Biochemist: The target is a DUF3168 domain-containing protein from Bacillaceae.

Target sequence: MIKQENKLAADLEGSFDLPVFVDEASEDELPADNNYFLIVYGDLFQTNTEGNLSQEVYVVFISEDNPQIESQSIDIVTLGVRVSGFVFSRSIKERIQKGETDDFFNRVTFIFRRLLKHER

Starting minibinder: NEEEEEEEEREELIEAIKSVLGFLRYLVENFESEDEIEYALERAEELLEELKKEGKKSPRAGVKYIELRNRREDLKELFEEKRKEKEKQ

Structure prediction before any mutation:
């Protein structure tokens, strides 16, 4: 279980009891049930400090008809910043139409930045 | 099939934006051709608007839009800072 996932993915799955997909999942591998997480790791880039790398990490929360989305958003940010080196930047909330229906789901993208030390 | 083709087209779009942004970064950091920089900013904007539309269909494309949009805006800000310093000469 843990060997297949990074710590962030394992913590999200354990805390929310929802599926967590990482980065390379194709569109048809994502569940039709709009209630899951997707983690996307951004490109590495060098900071002003030589020997340190930084990376943006995106946690996407897909939910439908979710009255707890605001409290859960706080929990997600709290969980994310407990991961060593993670700093929360901001979130982006979107309401996405389901195809051509009158139904919508929520997509909240939480943006973290992590510092990766080259040494040590 | 059609889903695989759409995913490939999205990945090609993402790579095109990365290429334009890479060239833009080079221009801003090492070059003083403001006209080329402004042109590259416009090309990146056009491609990013296409990616934004794809983001409504694909969460991955949505994330890539956010990531690459931020890169463009950072480079635009750096360009404006260099432009202001040049004007103070």
């Amino acid at each position: 279980m843990i060997k297949q996932e990074n710590k962030l993915a394992a913590d999200l799955e354990g805390s929310f009891d929802l599926p967590v997909f990482v980065d390379e999942a194709s569109e048809d591998e994502l569940p039709a049930d709009n209630n899951y997480f997707l983690i996307v790791y951004g490109d590495l880039f060098q900071t002003n400090t030589e020997g340190n790398l930084s990376q943006e990490v995106y946690v996407v929360f897909i939910s439908e008809d979710n009255p707890q989305i605001e409290s859960q958003s706080i929990d997600i940010v709290t969980l994310g910043v407990r991961v060593s080196g993670f700093v929360f930047s901001r979130s982006i909330k979107e309401r996405i139409q389901k195809g051509e229906t009158d139904d919508f789901f929520n997509r909240v993208t939480f943006i973290f930045r992590r510092l990766l030390k080259h040494e040590r | 099939n059609e889903e695989e083709e759409e995913e490939e087209e999205r990945e090609e779009l993402i790579e095109a934006i990365k290429s334009v942004l890479g060239f833009l970064r080079y221009l801003v950091e090492n070059f003083e051709s403001e006209d080329e920089i402004e042109y590259a900013l416009e090309r990146a904007e056009e491609l990013l608007e296409e990616l934004k539309k794809e983001g409504k269909k694909s969460p991955r494309a949505g994330v890539k839009y956010i990531e690459l949009r931020n890169r463009r805006e950072d480079l635009k800000e750096l360009f404006e800072e260099k432009r202001k310093e040049k004007e103070k000469q």

Structural biologist: Every structure here is predicted, and every effect comes from comparing those predictions, not from measurement.

Biochemist: How does the binder change E67L affect affinity?

Structural biologist: Predicted affinity falls sharply. In the parent sequence, our best so far, E67 on helix 3 hydrogen-bonds to the backbone of target D43 and rests against target Y58. Leucine's side chain cannot make that bond, which may be why no reliable binding pose emerges.

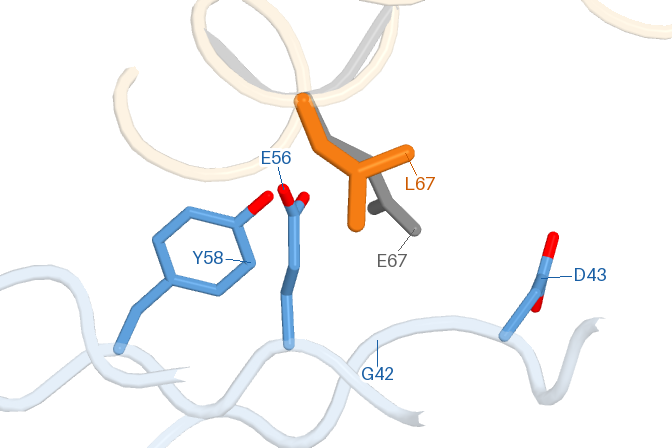
E67L near target G42, D43, E56 and Y58, with the old side chain gray, the new one orange and target residues blue. The close-ups each come from a single predicted structure, whose polar contacts are dashed; the description keeps to bonds found in a majority of the models.

Biochemist: Does I66L with E67V cost us any binding?

Structural biologist: Yes, a great deal in the prediction, and placement becomes uncertain. Binder I66 normally sits against target I92 and T109. This candidate reshapes that side chain and removes the neighboring glutamate, so either change could be responsible.

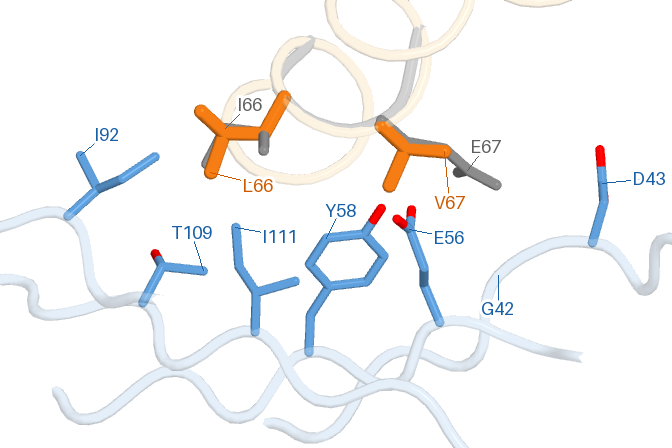
I66L and E67V near target D43, Y58, I92 and T109.

Biochemist: What does S58K with E67L do to affinity?

Structural biologist: It greatly reduces predicted affinity, leaving no trustworthy pose. S58, in a binder loop, only grazes target E27 and R107. Lysine there doesn't rescue E67L.

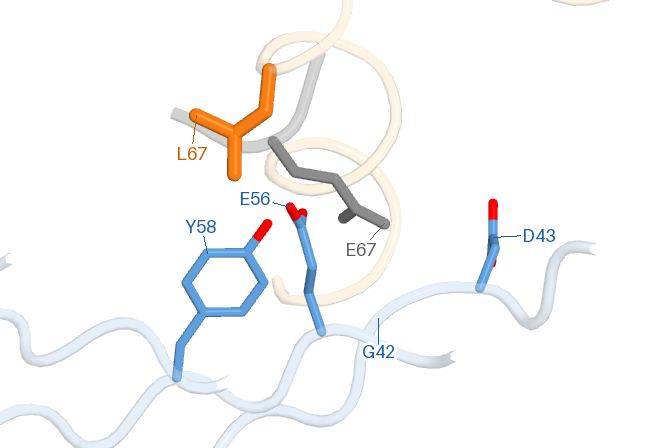
E67L near target G42, D43, E56 and Y58.

Biochemist: If P59Q and R71H were made, would binding suffer?

Structural biologist: Yes, modelled binding suffers. On helix 3, P59 touches target L30, whereas glutamine reaches target I62 and forms hydrogen bonds with target E27 and R107. Binder N70 also bonds to target R90. But histidine loses R71's salt bridge to target D43, and the gains apparently don't cover the losses.

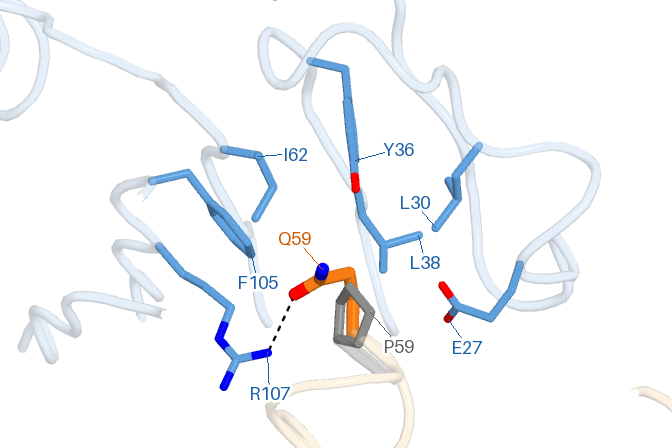
P59Q near target E27, L30, I62 and R107.

Biochemist: What is the expected affinity change for P59V with E67M?

Structural biologist: A decrease. Valine contacts target I62 instead of L30, while methionine keeps target Y58 but drops the backbone hydrogen bond. Binder K18 also loses its salt bridge to target D43, although binder N70 gains a bond to target R90 and binder E3 escapes the like charge of target D28.

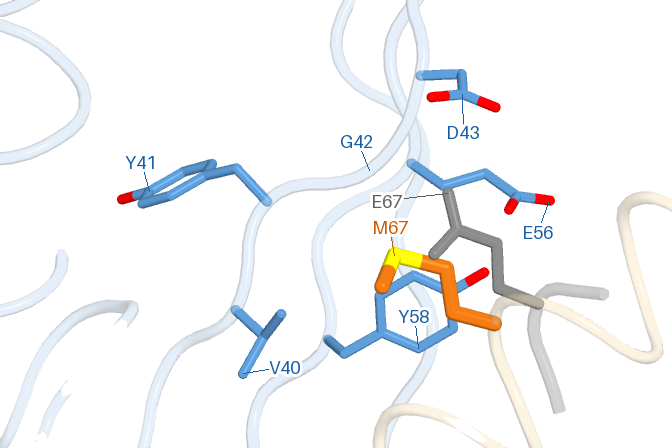
E67M near target G42, D43 and Y58.

Biochemist: Is V63I with N70Y bad news for binding?

Structural biologist: Yes, the prediction is very bad news, with no dependable pose. On helix 3, V63 nestles against target V40 and Y58, and N70 brushes target R90. Both side chains grow, so crowding is plausible at either.

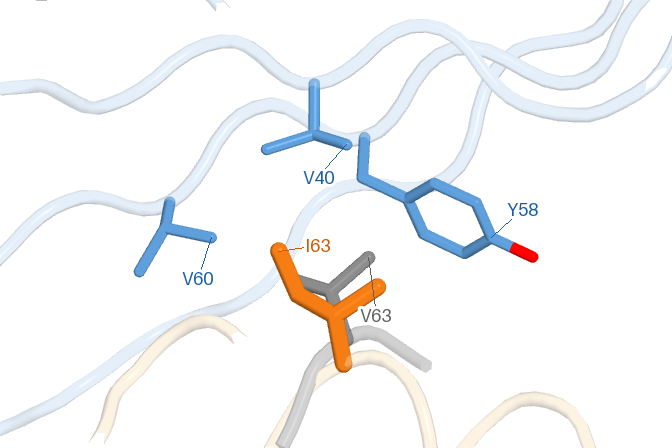
V63I near target V40, Y58 and V60.

Biochemist: Evaluate the effect of G62Y with V63I.

Structural biologist: Computed affinity drops steeply, and the binder has no clear placement. Its G62 only skims target R107. Extra bulk at either position might hold helix 3 off the target's strands.

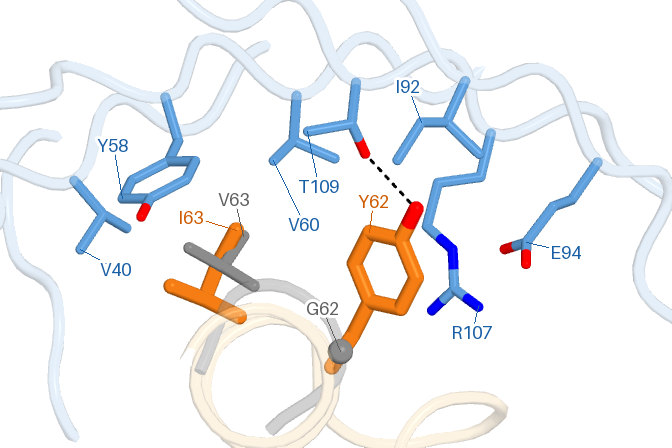
G62Y and V63I near target V40, Y58, I92 and R107.

Biochemist: Does K18A cost us anything?

Structural biologist: Yes, predicted binding weakens. K18 on helix 1 forms a salt bridge with target D43, while alanine makes no lasting contact. That suggests positive charge is useful near this aspartate.

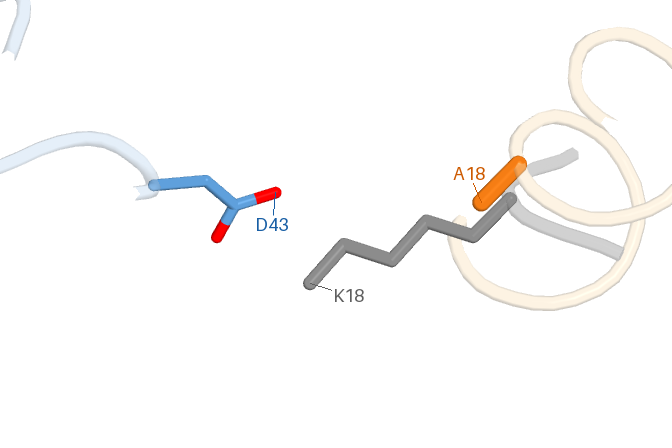
K18A near target D43.

Biochemist: What do E7K and G55W do to affinity?

Structural biologist: They severely reduce it in the prediction, and no convincing pose remains. E7 on helix 1 hydrogen-bonds to the backbone of target E27, and the backbone of G55 on helix 2 bonds to target R107. Reversing the charge or replacing tiny glycine with tryptophan could disturb these links.

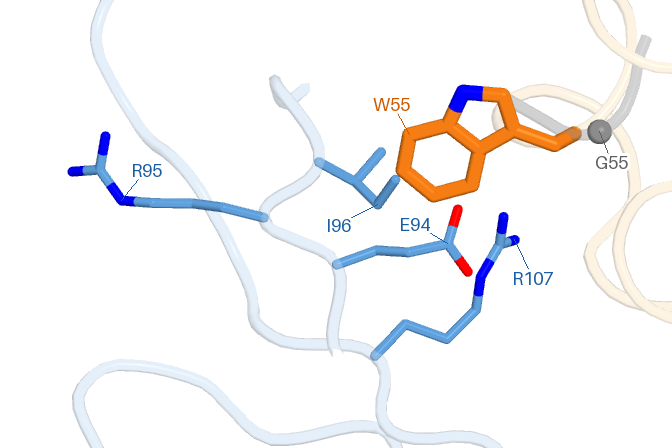
G55W near target E94, R95, I96 and R107.

Biochemist: Would binding suffer with S58I?

Structural biologist: Yes, it is expected to. Isoleucine presses against target E27, which serine hardly reaches, and binder R60 and N70 gain hydrogen bonds to target D23 and R90, respectively. These contacts don't explain the loss.

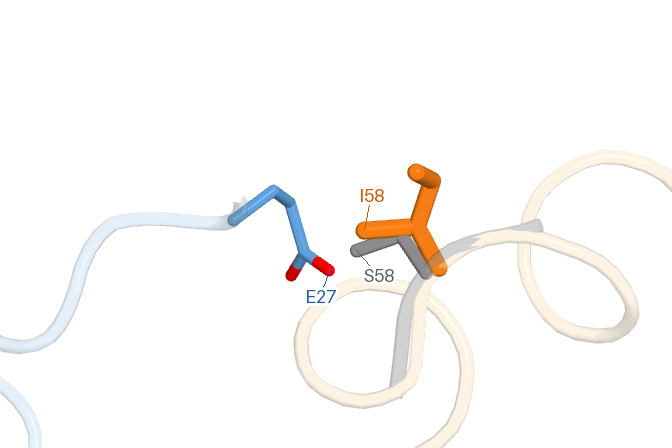
S58I near target E27.

Biochemist: What affinity change is expected for I66L with E67S?

Structural biologist: A decrease. Leucine preserves the packing against target I92 and T109, but serine loses the bond to target D43 and scarcely reaches target Y58. That makes serine the likelier cause, though it isn't isolated. New bonds from binder R60 to the target backbone at D23 and A25 seem not to compensate.

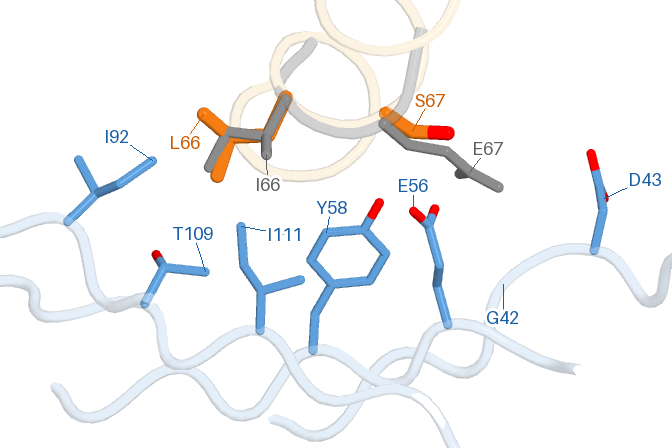
I66L and E67S near target D43, Y58, I92 and T109.

Biochemist: Is E11R with R60Y bad news for binding?

Structural biologist: No, it's good news: predicted binding improves, and this candidate becomes the parent sequence. On helix 1, E11 has no stable partner, whereas arginine forms a salt bridge with target E24. On helix 3, R60 only grazes target D23 and L38, whereas tyrosine lies against target D23, E24 and V40.

Binder R10 also pairs with target E27, and binder P59 gains target L38, although binder E6 now approaches the like charge of target E27. Positive charge suits this acidic stretch and a ring offers broad packing, but the two effects can't be separated.

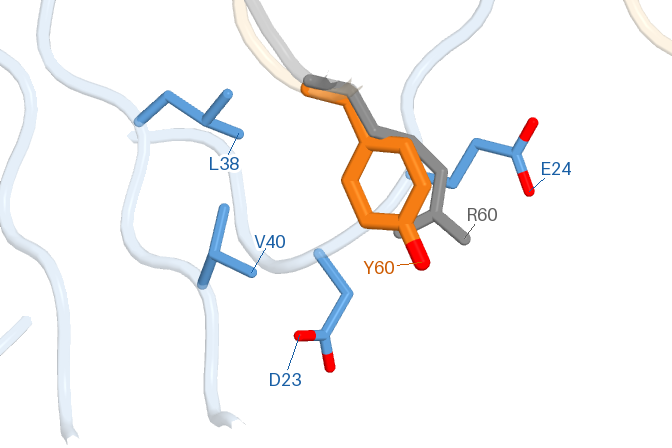
R60Y near target D23, E24, L38 and V40.

Biochemist: Evaluate the effect of L68Y on that new parent sequence.

Structural biologist: Predicted affinity increases, so this change is carried forward too. L68 on helix 3 has no persistent target contact. Tyrosine, with its ring and hydroxyl, both leans on target D43 and hydrogen-bonds to it. Binder K64 gains a salt bridge to the same aspartate, and binder E67 settles against target G42.

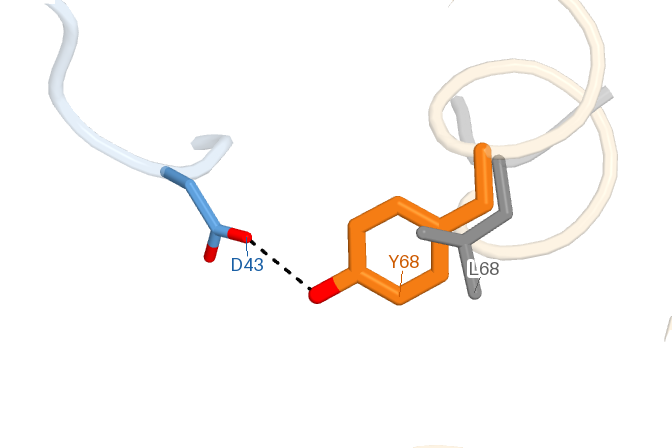
L68Y near target D43.

Biochemist: Does E67D with N70A cost us any binding?

Structural biologist: Yes, the computed loss is large, and the pose becomes unreliable. Aspartate keeps the charge but may be too short to reproduce binder E67's contacts with target G42, D43 and Y58. Alanine removes an amide that lightly touches target R90, which could also contribute.

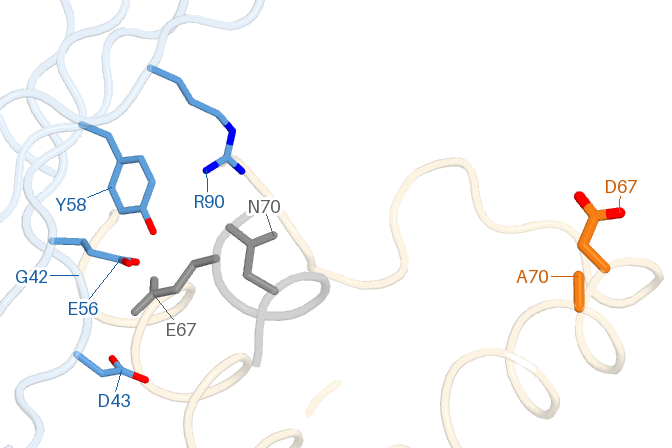
E67D and N70A near target G42, D43, Y58 and R90.

Biochemist: What does K18R with E29L do to affinity?

Structural biologist: It leaves predicted affinity about the same, so the parent sequence stays. Binder K18 now hardly reaches target D43, and arginine restores the salt bridge without evident benefit. Position 29, also on helix 1, makes no steady contact with either side chain.

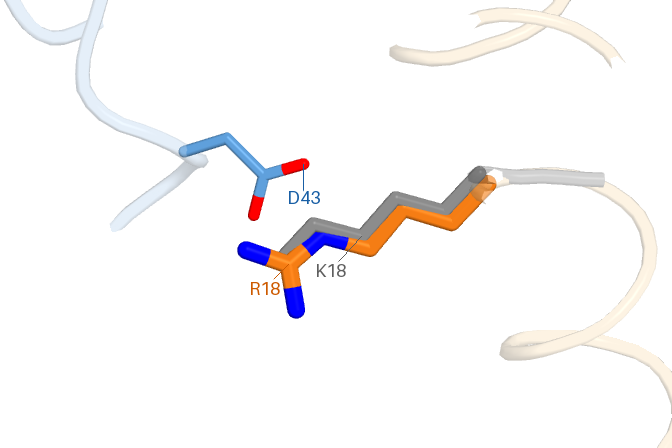
K18R near target D43.

Biochemist: If E7K and K18R were made, would binding suffer?

Structural biologist: No, it is predicted to hold steady, and neither change is kept. Binder position 7 trades contacts with target S26 and E27 for a salt bridge to target D28. Binder R18 and R71 pair with target D43, and binder S58 bonds to target E27. This tolerance casts suspicion on G55W in the earlier pairing with E7K, though the parent sequence differs.

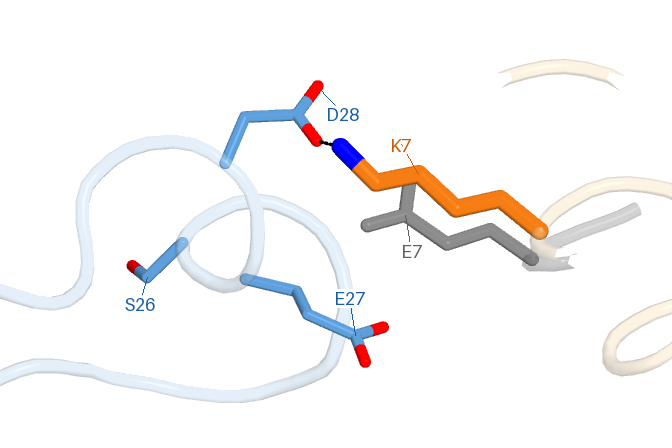
E7K near target S26, E27 and D28.

Biochemist: What is the expected affinity change for K18R alone?

Structural biologist: None to speak of. A glancing contact with target D43 again becomes a salt bridge. Binder K64 and Y68 already engage that aspartate, so perhaps another partner adds little.

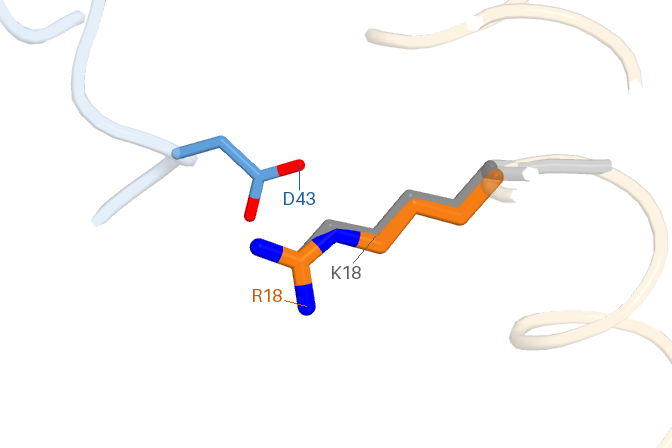
K18R near target D43.

Biochemist: Is K18R with R25N bad news for binding?

Structural biologist: Neither good nor bad, by the prediction. Binder R18 makes the same bridge to target D43, while position 25 on helix 1 has no consistent target contact as arginine or asparagine.

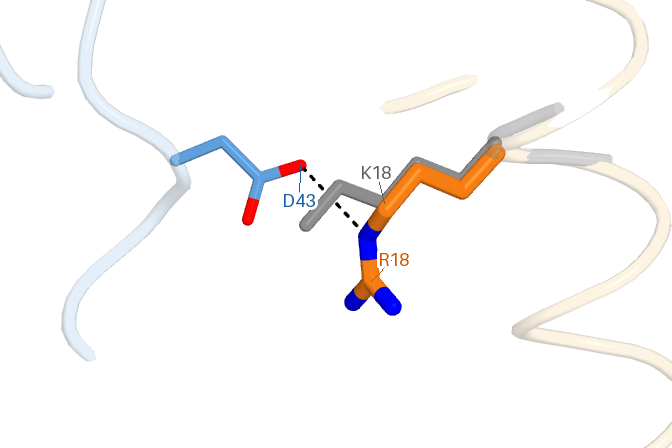
K18R near target D43.

Biochemist: Which design is best overall?

Structural biologist: The one carrying E11R, R60Y and L68Y. Its interface is confidently modelled, and its predicted binding is far better than the starting design's.

Final sequence: NEEEEEEEERRELIEAIKSVLGFLRYLVENFESEDEIEYALERAEELLEELKKEGKKSPYAGVKYIEYRNRREDLKELFEEKRKEKEKQ

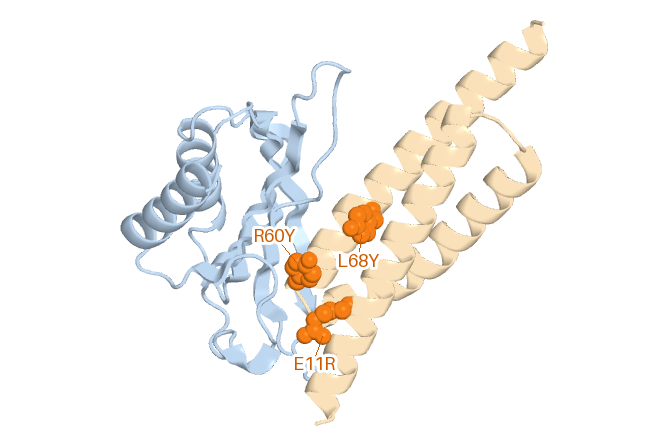
The final complex, with the target pale blue, the binder pale orange and side chains that differ from the start as orange spheres.

Biochemist: What does this target want from a binder?

Structural biologist: The predictions favor compact nonpolar side chains along binder helix 3: P59 against target L30 and L38, V63 against target V40 and Y58, and I66 against target I92 and T109. They also favor tyrosines at binder positions 60 and 68, with K64 and E67 joining Y68 around target D43. On helix 1, the favored design has R10 and R11 facing target E27 and E24.

They disfavor replacing binder E67: despite its proximity to a like charge, every candidate lacking it fares worse. Added bulk at binder G55, G62, V63 or N70 looks risky, though that evidence comes from paired changes, and isoleucine at binder position 58 is unfavorable alone. Finally, they favor keeping positive charge near target D43, but show no gain from another salt bridge once it is well surrounded.